# Substitutions in a minibinder against a bacterial family 28 glycosyl transferase

The target was a bacterial glycosyl transferase of family 28.

Target sequence: MIFVTVGTQLAFDRLIEAVDVWAGNNPGETVFAQIGPGQYKPKNCTFADFVPPDKANELIRTADLIISHAGMGSILTALKYQKPILVLPRKASLGEHRNEHQLATAKWLGRKPGVFVADEANDIATILSSRSQLKSGDGISEYAQPAFTDRLKDCIDLA

Starting binder: DDKLLEILAKLYIEAMIALANGSDSSVLKAVILAIERFVENVLSEEQKERYDKYYDKLVEEYIQ

Every structure and outcome here was predicted by computation, and none was measured in an assay.

## Y12R, L19I and E40L

We began with three binder residues. Tyr12 rested against the target's Met72, the Leu19 backbone hydrogen-bonded to its Lys112, and Glu40 formed a salt bridge with its Arg98.

The variant ranked lower than the start, which remained the running best. It could not be placed reliably on the target. Losing an aromatic contact or a charge pair may have contributed.

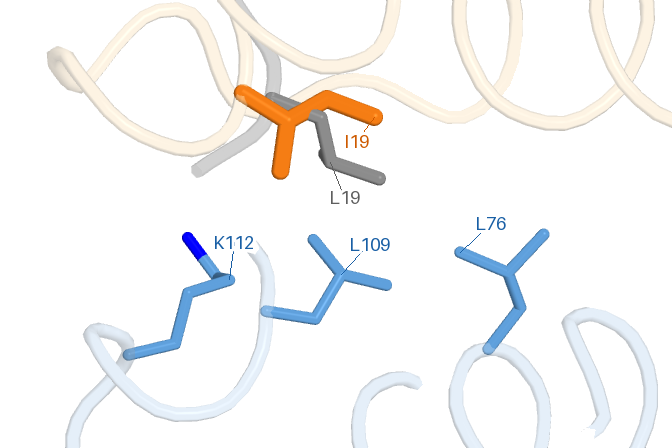
L19I near the target's Leu76, Leu109 and Lys112, with the old side chain gray, the new one orange and target residues blue. These views use one predicted model apiece and draw its polar contacts as dashes; the description keeps to bonds found in a majority of the models.

## S26P

Ser26, in the binder's second helix, had no lasting contact with the target.

The substitution was predicted to be neutral and was not kept. Proline only grazed the target's Ser141 and Glu142, and a new salt bridge from binder Asp24 to target Lys112 brought no evident benefit.

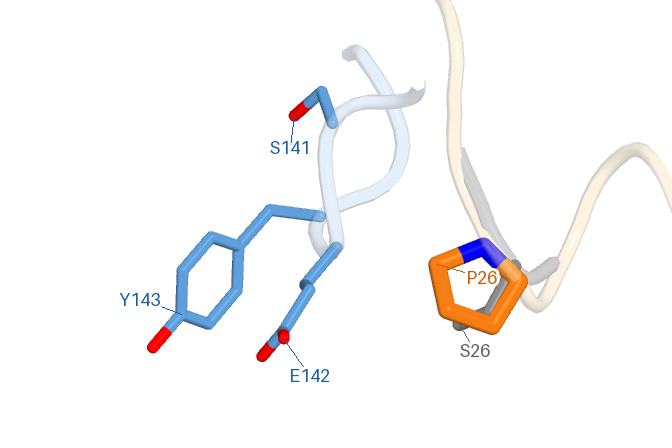
S26P beside the target's Ser141, Glu142 and Tyr143.

## I63E

Near the binder's C-terminus, Ile63 leaned against the target's Lys107.

The predicted effect was positive, and this variant became the running best. Glutamate preserved the contact and added a salt bridge, probably because its methylenes could lie along the lysine while its carboxylate met the charged tip.

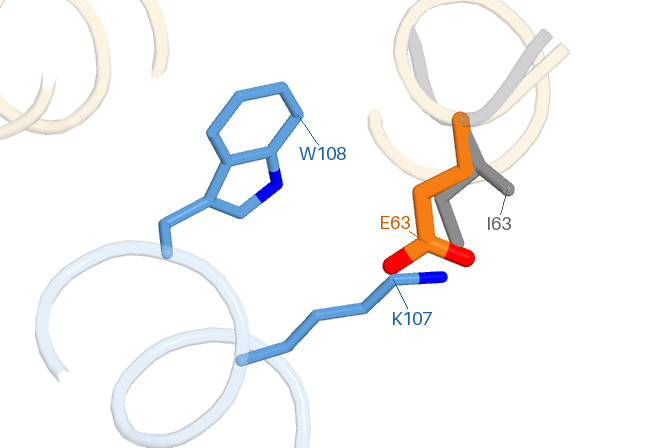
I63E with the target's Lys107 and Trp108.

## K10A, D24N, K29Y and Y55E

Binder Lys10, Lys29 and Tyr55 touched the target's Cys155, Leu76 and His101, respectively. Binder Asp24 paired with target Lys112 and also met Ile140 and the Ser141 backbone.

This variant was predicted to bind worse, and we left it behind. Asn24 replaced the salt bridge with a hydrogen bond, Tyr29 added target Ile140, and Glu55 hydrogen-bonded to His101. However, binder Lys48, Asp56 and Val59 lost their contacts, suggesting a loosened third helix.

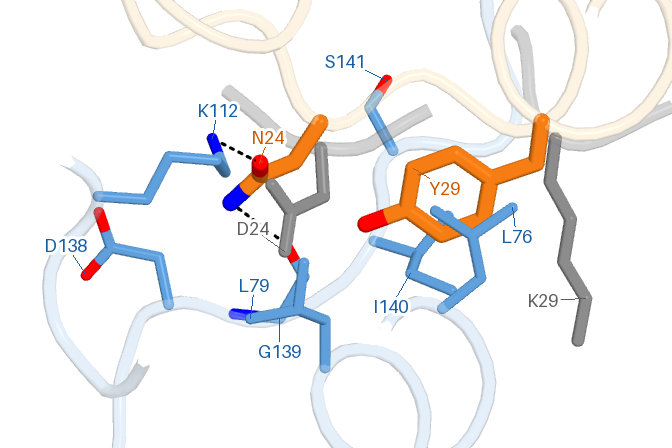
D24N and K29Y near the target's Leu76, Lys112, Ile140 and Ser141.

## E14D, M16L, S23Q and K48Y

Binder Met16 nestled among the target's Met72, Thr105, Trp108 and Leu109. Glu14 paired with target Arg151, Ser23 brushed target Gln145, and Lys48 lay against target Arg98.

The set was predicted to be strongly deleterious and was dropped. No dependable complex emerged. Branched leucine may have fitted poorly where flexible methionine sat, although that substitution was never isolated.

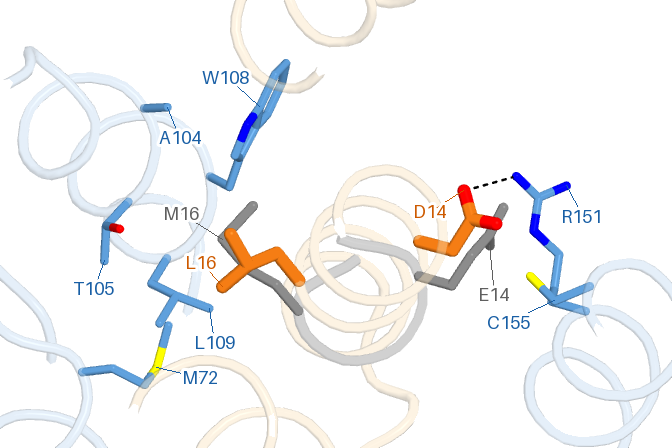
M16L and E14D near the target's Met72, Trp108, Leu109 and Arg151.

## L28E, E36Y, E40L and D56E

Binder Leu28 met the target's Phe148, and Glu36 skimmed its Met72. Glu40 and Asp56 made polar links to target Arg98 and His101, respectively.

By the model, this variant was much less likely to bind, so the running best stood. Its placement was uncertain. Putting a charge beside phenylalanine and removing one beside arginine were both plausible costs.

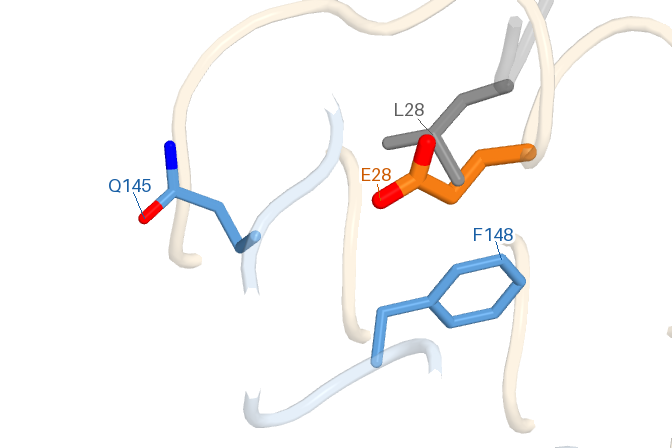
L28E near the target's Gln145 and Phe148.

## I7K, L11F, E36P and E40N

In the binder's first helix, Ile7 touched the target's Ala159, and Leu11 its Leu152 and Cys155. Glu36 and Glu40 still faced target Met72 and Arg98.

The variant ranked far lower and was discarded, again without a trustworthy binding arrangement. Proline, lacking a backbone amide hydrogen, may have disrupted the second helix, while lysine and phenylalanine may have upset the first helix's hydrophobic contacts.

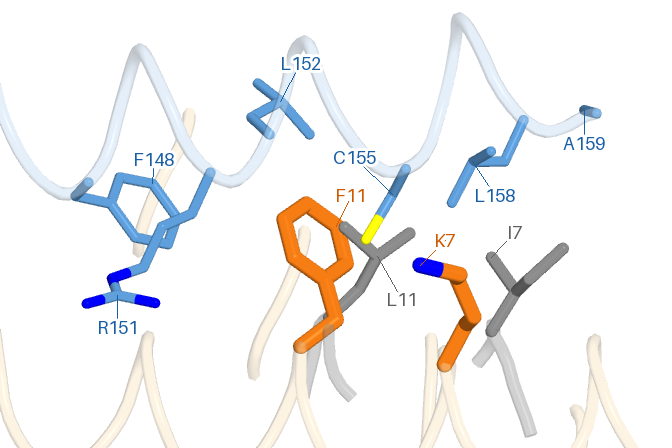
L11F and I7K near the target's Leu152, Cys155 and Ala159.

## S26P, K29A, V42R and Y62A

Binder Ser26 lightly touched the target's Ser141 and Glu142, and Lys29 lay against its Leu76. Tyr62 grazed target Trp108 and Arg151, while Val42 had no regular partner.

Together, these were predicted to bind far better, giving a new running best. Pro26 settled against target Ile140 and Glu142, Ala29 retained Leu76, Ala62 brushed Trp108, and Arg42 remained unengaged. Since S26P alone had been neutral, the gain apparently needed other substitutions, perhaps smaller side chains allowing a closer fit.

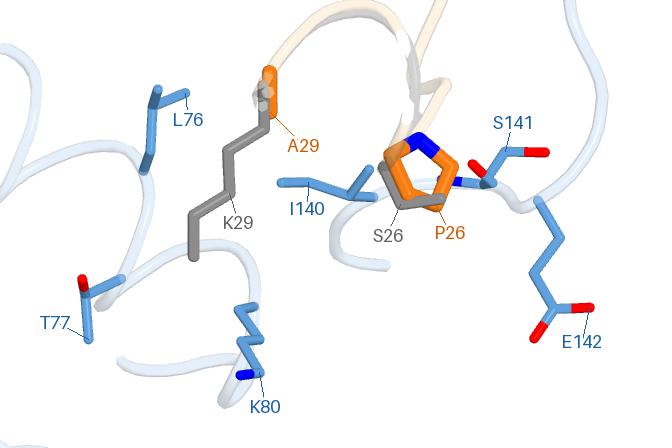
S26P and K29A near the target's Leu76, Ile140 and Glu142.

## A20G

The methyl group of binder Ala20 sat against the target's Trp108.

The ranking hardly moved, and alanine stayed. Glycine only skimmed target Trp108, Arg111 and Lys112, but binder Met16 and Leu19 gained contacts with target Ala104 and Leu109, possibly offsetting the missing methyl.

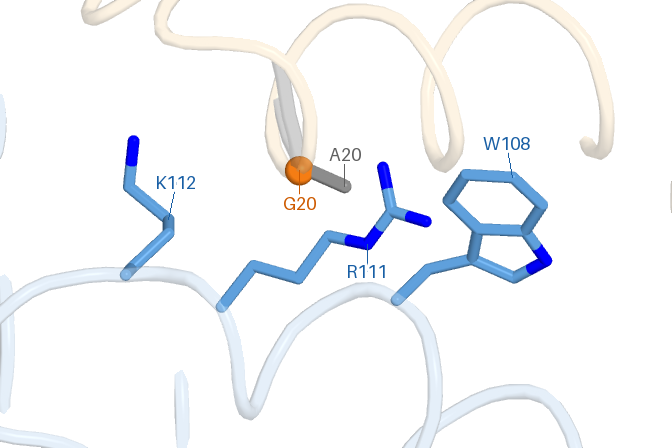
A20G with the target's Trp108, Arg111 and Lys112.

## I17V, A20G and F38Y

Binder Ile17 and Ala20 both touched the target's Trp108, with Ile17 also reaching its Arg151. Phe38 had no persistent target contact.

This combination ranked higher and became the running best. Val17 retained Trp108, the backbones of Gly20 and Ser23 hydrogen-bonded to target Arg111 and Lys112, and Tyr38 stayed unengaged. Trimming two neighbors may have seated the helix better, though a contribution from Tyr38 could not be excluded.

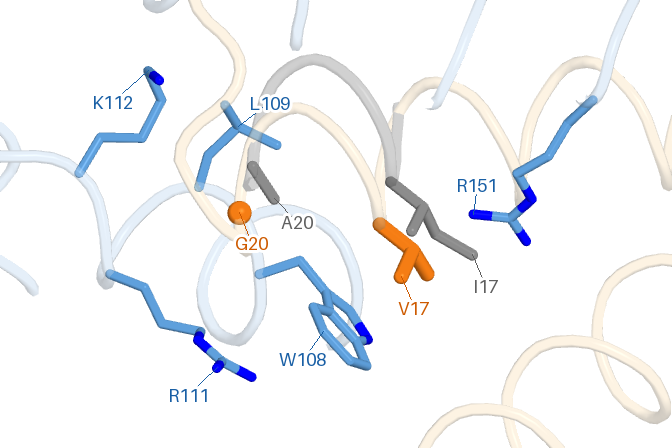
A20G and I17V near the target's Trp108, Arg111 and Lys112.

## A15Y, A18Y, N21E and E63Y

Binder Asn21 hydrogen-bonded to the target's Arg111, and Glu63 paired with its Lys107. Neither alanine engaged the target.

The predicted effect was negative, and none was carried forward. Tyr63 touched target Lys107 and Trp108 but gave up the salt bridge, while Tyr15 and Tyr18 found no partners. Glu21 only brushed Arg111, and Gly20 lost its bond there too. Those polar losses probably outweighed the added aromatic contact.

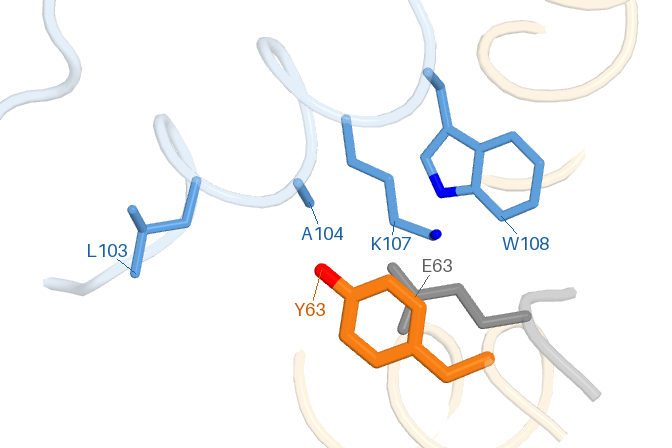
E63Y near the target's Lys107 and Trp108.

## D1S, I32L, I35V and E46R

Of these binder residues, only Ile32 consistently touched the target, at Met72.

The model judged this variant more likely to bind, making it the running best. Leu32 reached both Met72 and Leu76 on the target, while the other three remained unengaged. Leucine's shape may have suited that hydrophobic patch, though the others could have helped indirectly.

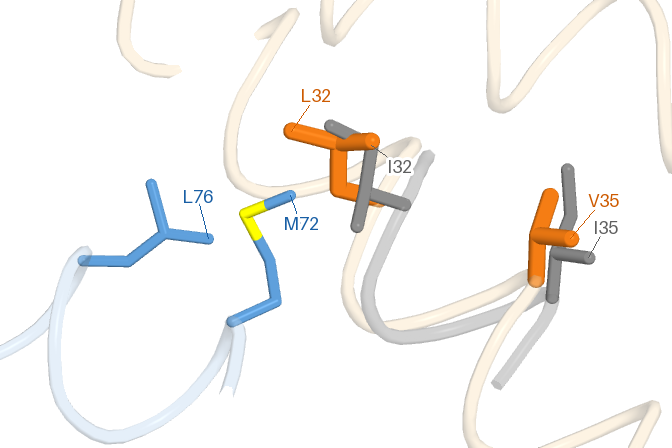
I32L and I35V near the target's Met72 and Leu76.

## E63D

Binder Glu63 lay along the target's Lys107 and formed a salt bridge with it.

Predicted binding was essentially unchanged, so glutamate stayed. Aspartate kept the salt bridge without the packing, suggesting that charge mattered more than length. Elsewhere, target Arg98 lost its salt bridge to binder Glu40 and gained contact with Lys48.

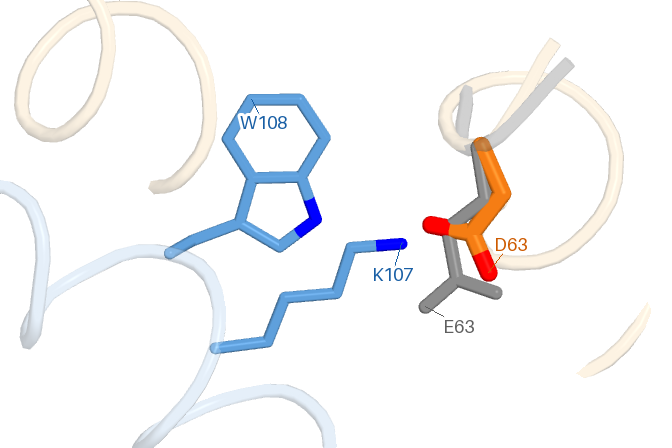
E63D with the target's Lys107 and Trp108.

## K3L, S25D and L28M

Binder Ser25 grazed the target's Ile140, while Lys3 and Leu28 had no stable partners in this design.

The variant ranked about level with the running best and was not adopted. Contacts at all three positions stayed as they were, consistent with a peripheral role.

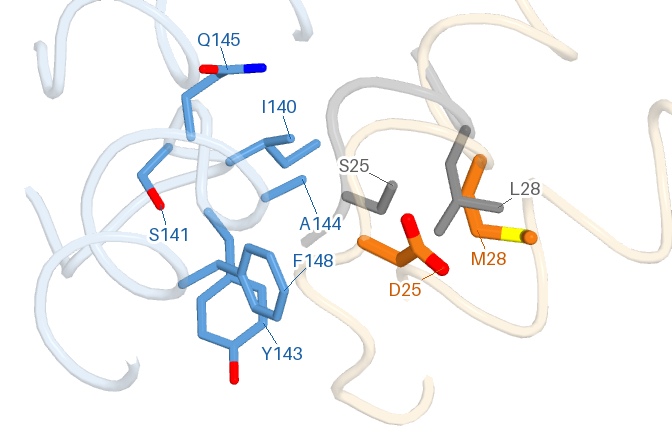
S25D and L28M near the target's Ile140, Gln145 and Phe148.

## K3F, A15F, A29Q and L32A

Binder Ala29 and Leu32 both met the target's Leu76, and Leu32 also covered its Met72. Lys3 and Ala15 were unengaged.

These substitutions were predicted to be deleterious and were set aside. Gln29 added contacts with target Ile140 and the Ser141 backbone, but neither phenylalanine engaged. Ala32 lost both partners, and binder Met16 lost target Leu109. Thinner hydrophobic packing was a likely cause.

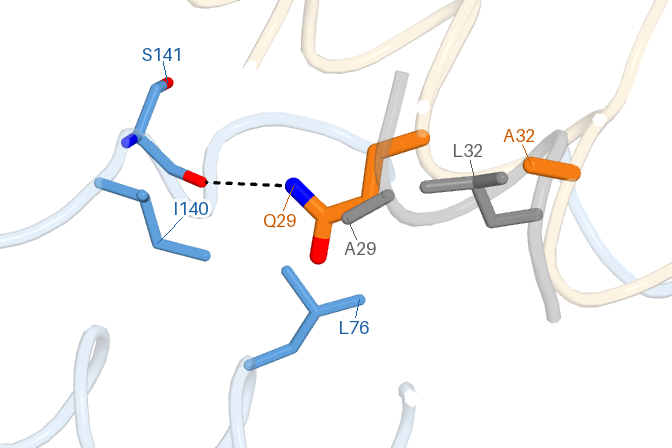
A29Q and L32A near the target's Leu76, Ile140 and Ser141.

## E14Y, N21Q, S25V and D52L

Binder Asp52 paired with the target's Arg98, hydrogen-bonded to its Asn99 and touched its His101. Asn21 bonded to target Arg111, Ser25 skimmed target Ile140, and Glu14 now lacked a partner.

The variant was predicted to bind much worse and was not retained. Leu52 kept only a contact with Asn99, Gln21 lost Arg111, and Tyr14 and Val25 were unengaged. Binder Glu45 replaced Glu40 at Arg98, but this apparently could not compensate for the broken polar network.

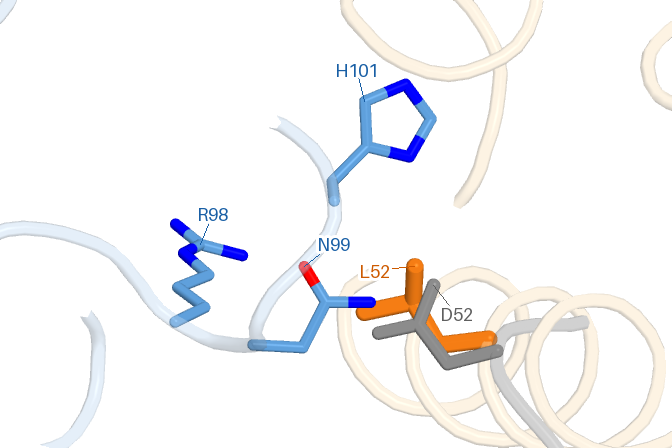
D52L with the target's Arg98, Asn99 and His101.

## What the predictions favored

The best design overall came from the D1S, I32L, I35V and E46R variant. It ranked far higher than the start, with a confidently predicted interface.

Final binder: SDKLLEILAKLYIEAMVALGNGSDSPVLAAVLLAVERYVENRLSERQKERYDKYYDKLVEEAEQ

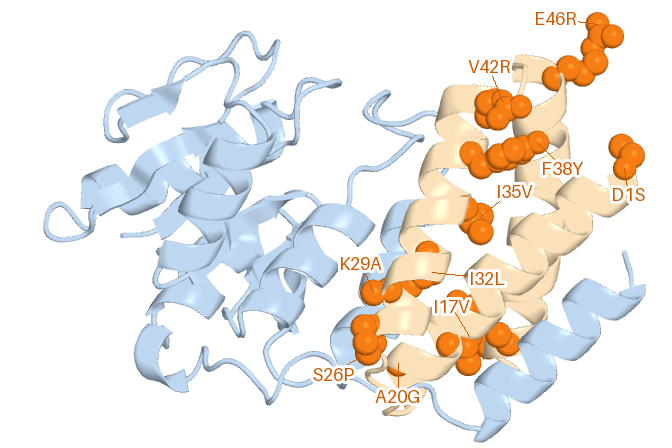
The final complex, with the target pale blue, the binder pale orange and side chains that differ from the start shown as orange spheres.

The predictions favored hydrophobic cover for the target's Met72, Leu76, Trp108 and Leu109, supplied by binder Tyr12, Met16, Val17, Leu19, Leu32 and Leu33. Compact residues at binder positions 17, 20, 29 and 62, along with Pro26, accompanied gains, though only in combinations.

Around that core, they favored polar partners. The clearest was an acid at binder position 63 for target Lys107. The best design also kept Asp52 and Glu40 at target Arg98, Tyr55 and Asp56 at target His101, and Asn21 at target Arg111. Its Leu19 and Ser23 backbones held target Lys112.

With the caution that these changes came in groups, the predictions argued against replacing binder Met16, shrinking Leu32, enlarging Ala29, removing the acids at 40, 52 or 63, and putting proline in the middle of the second helix.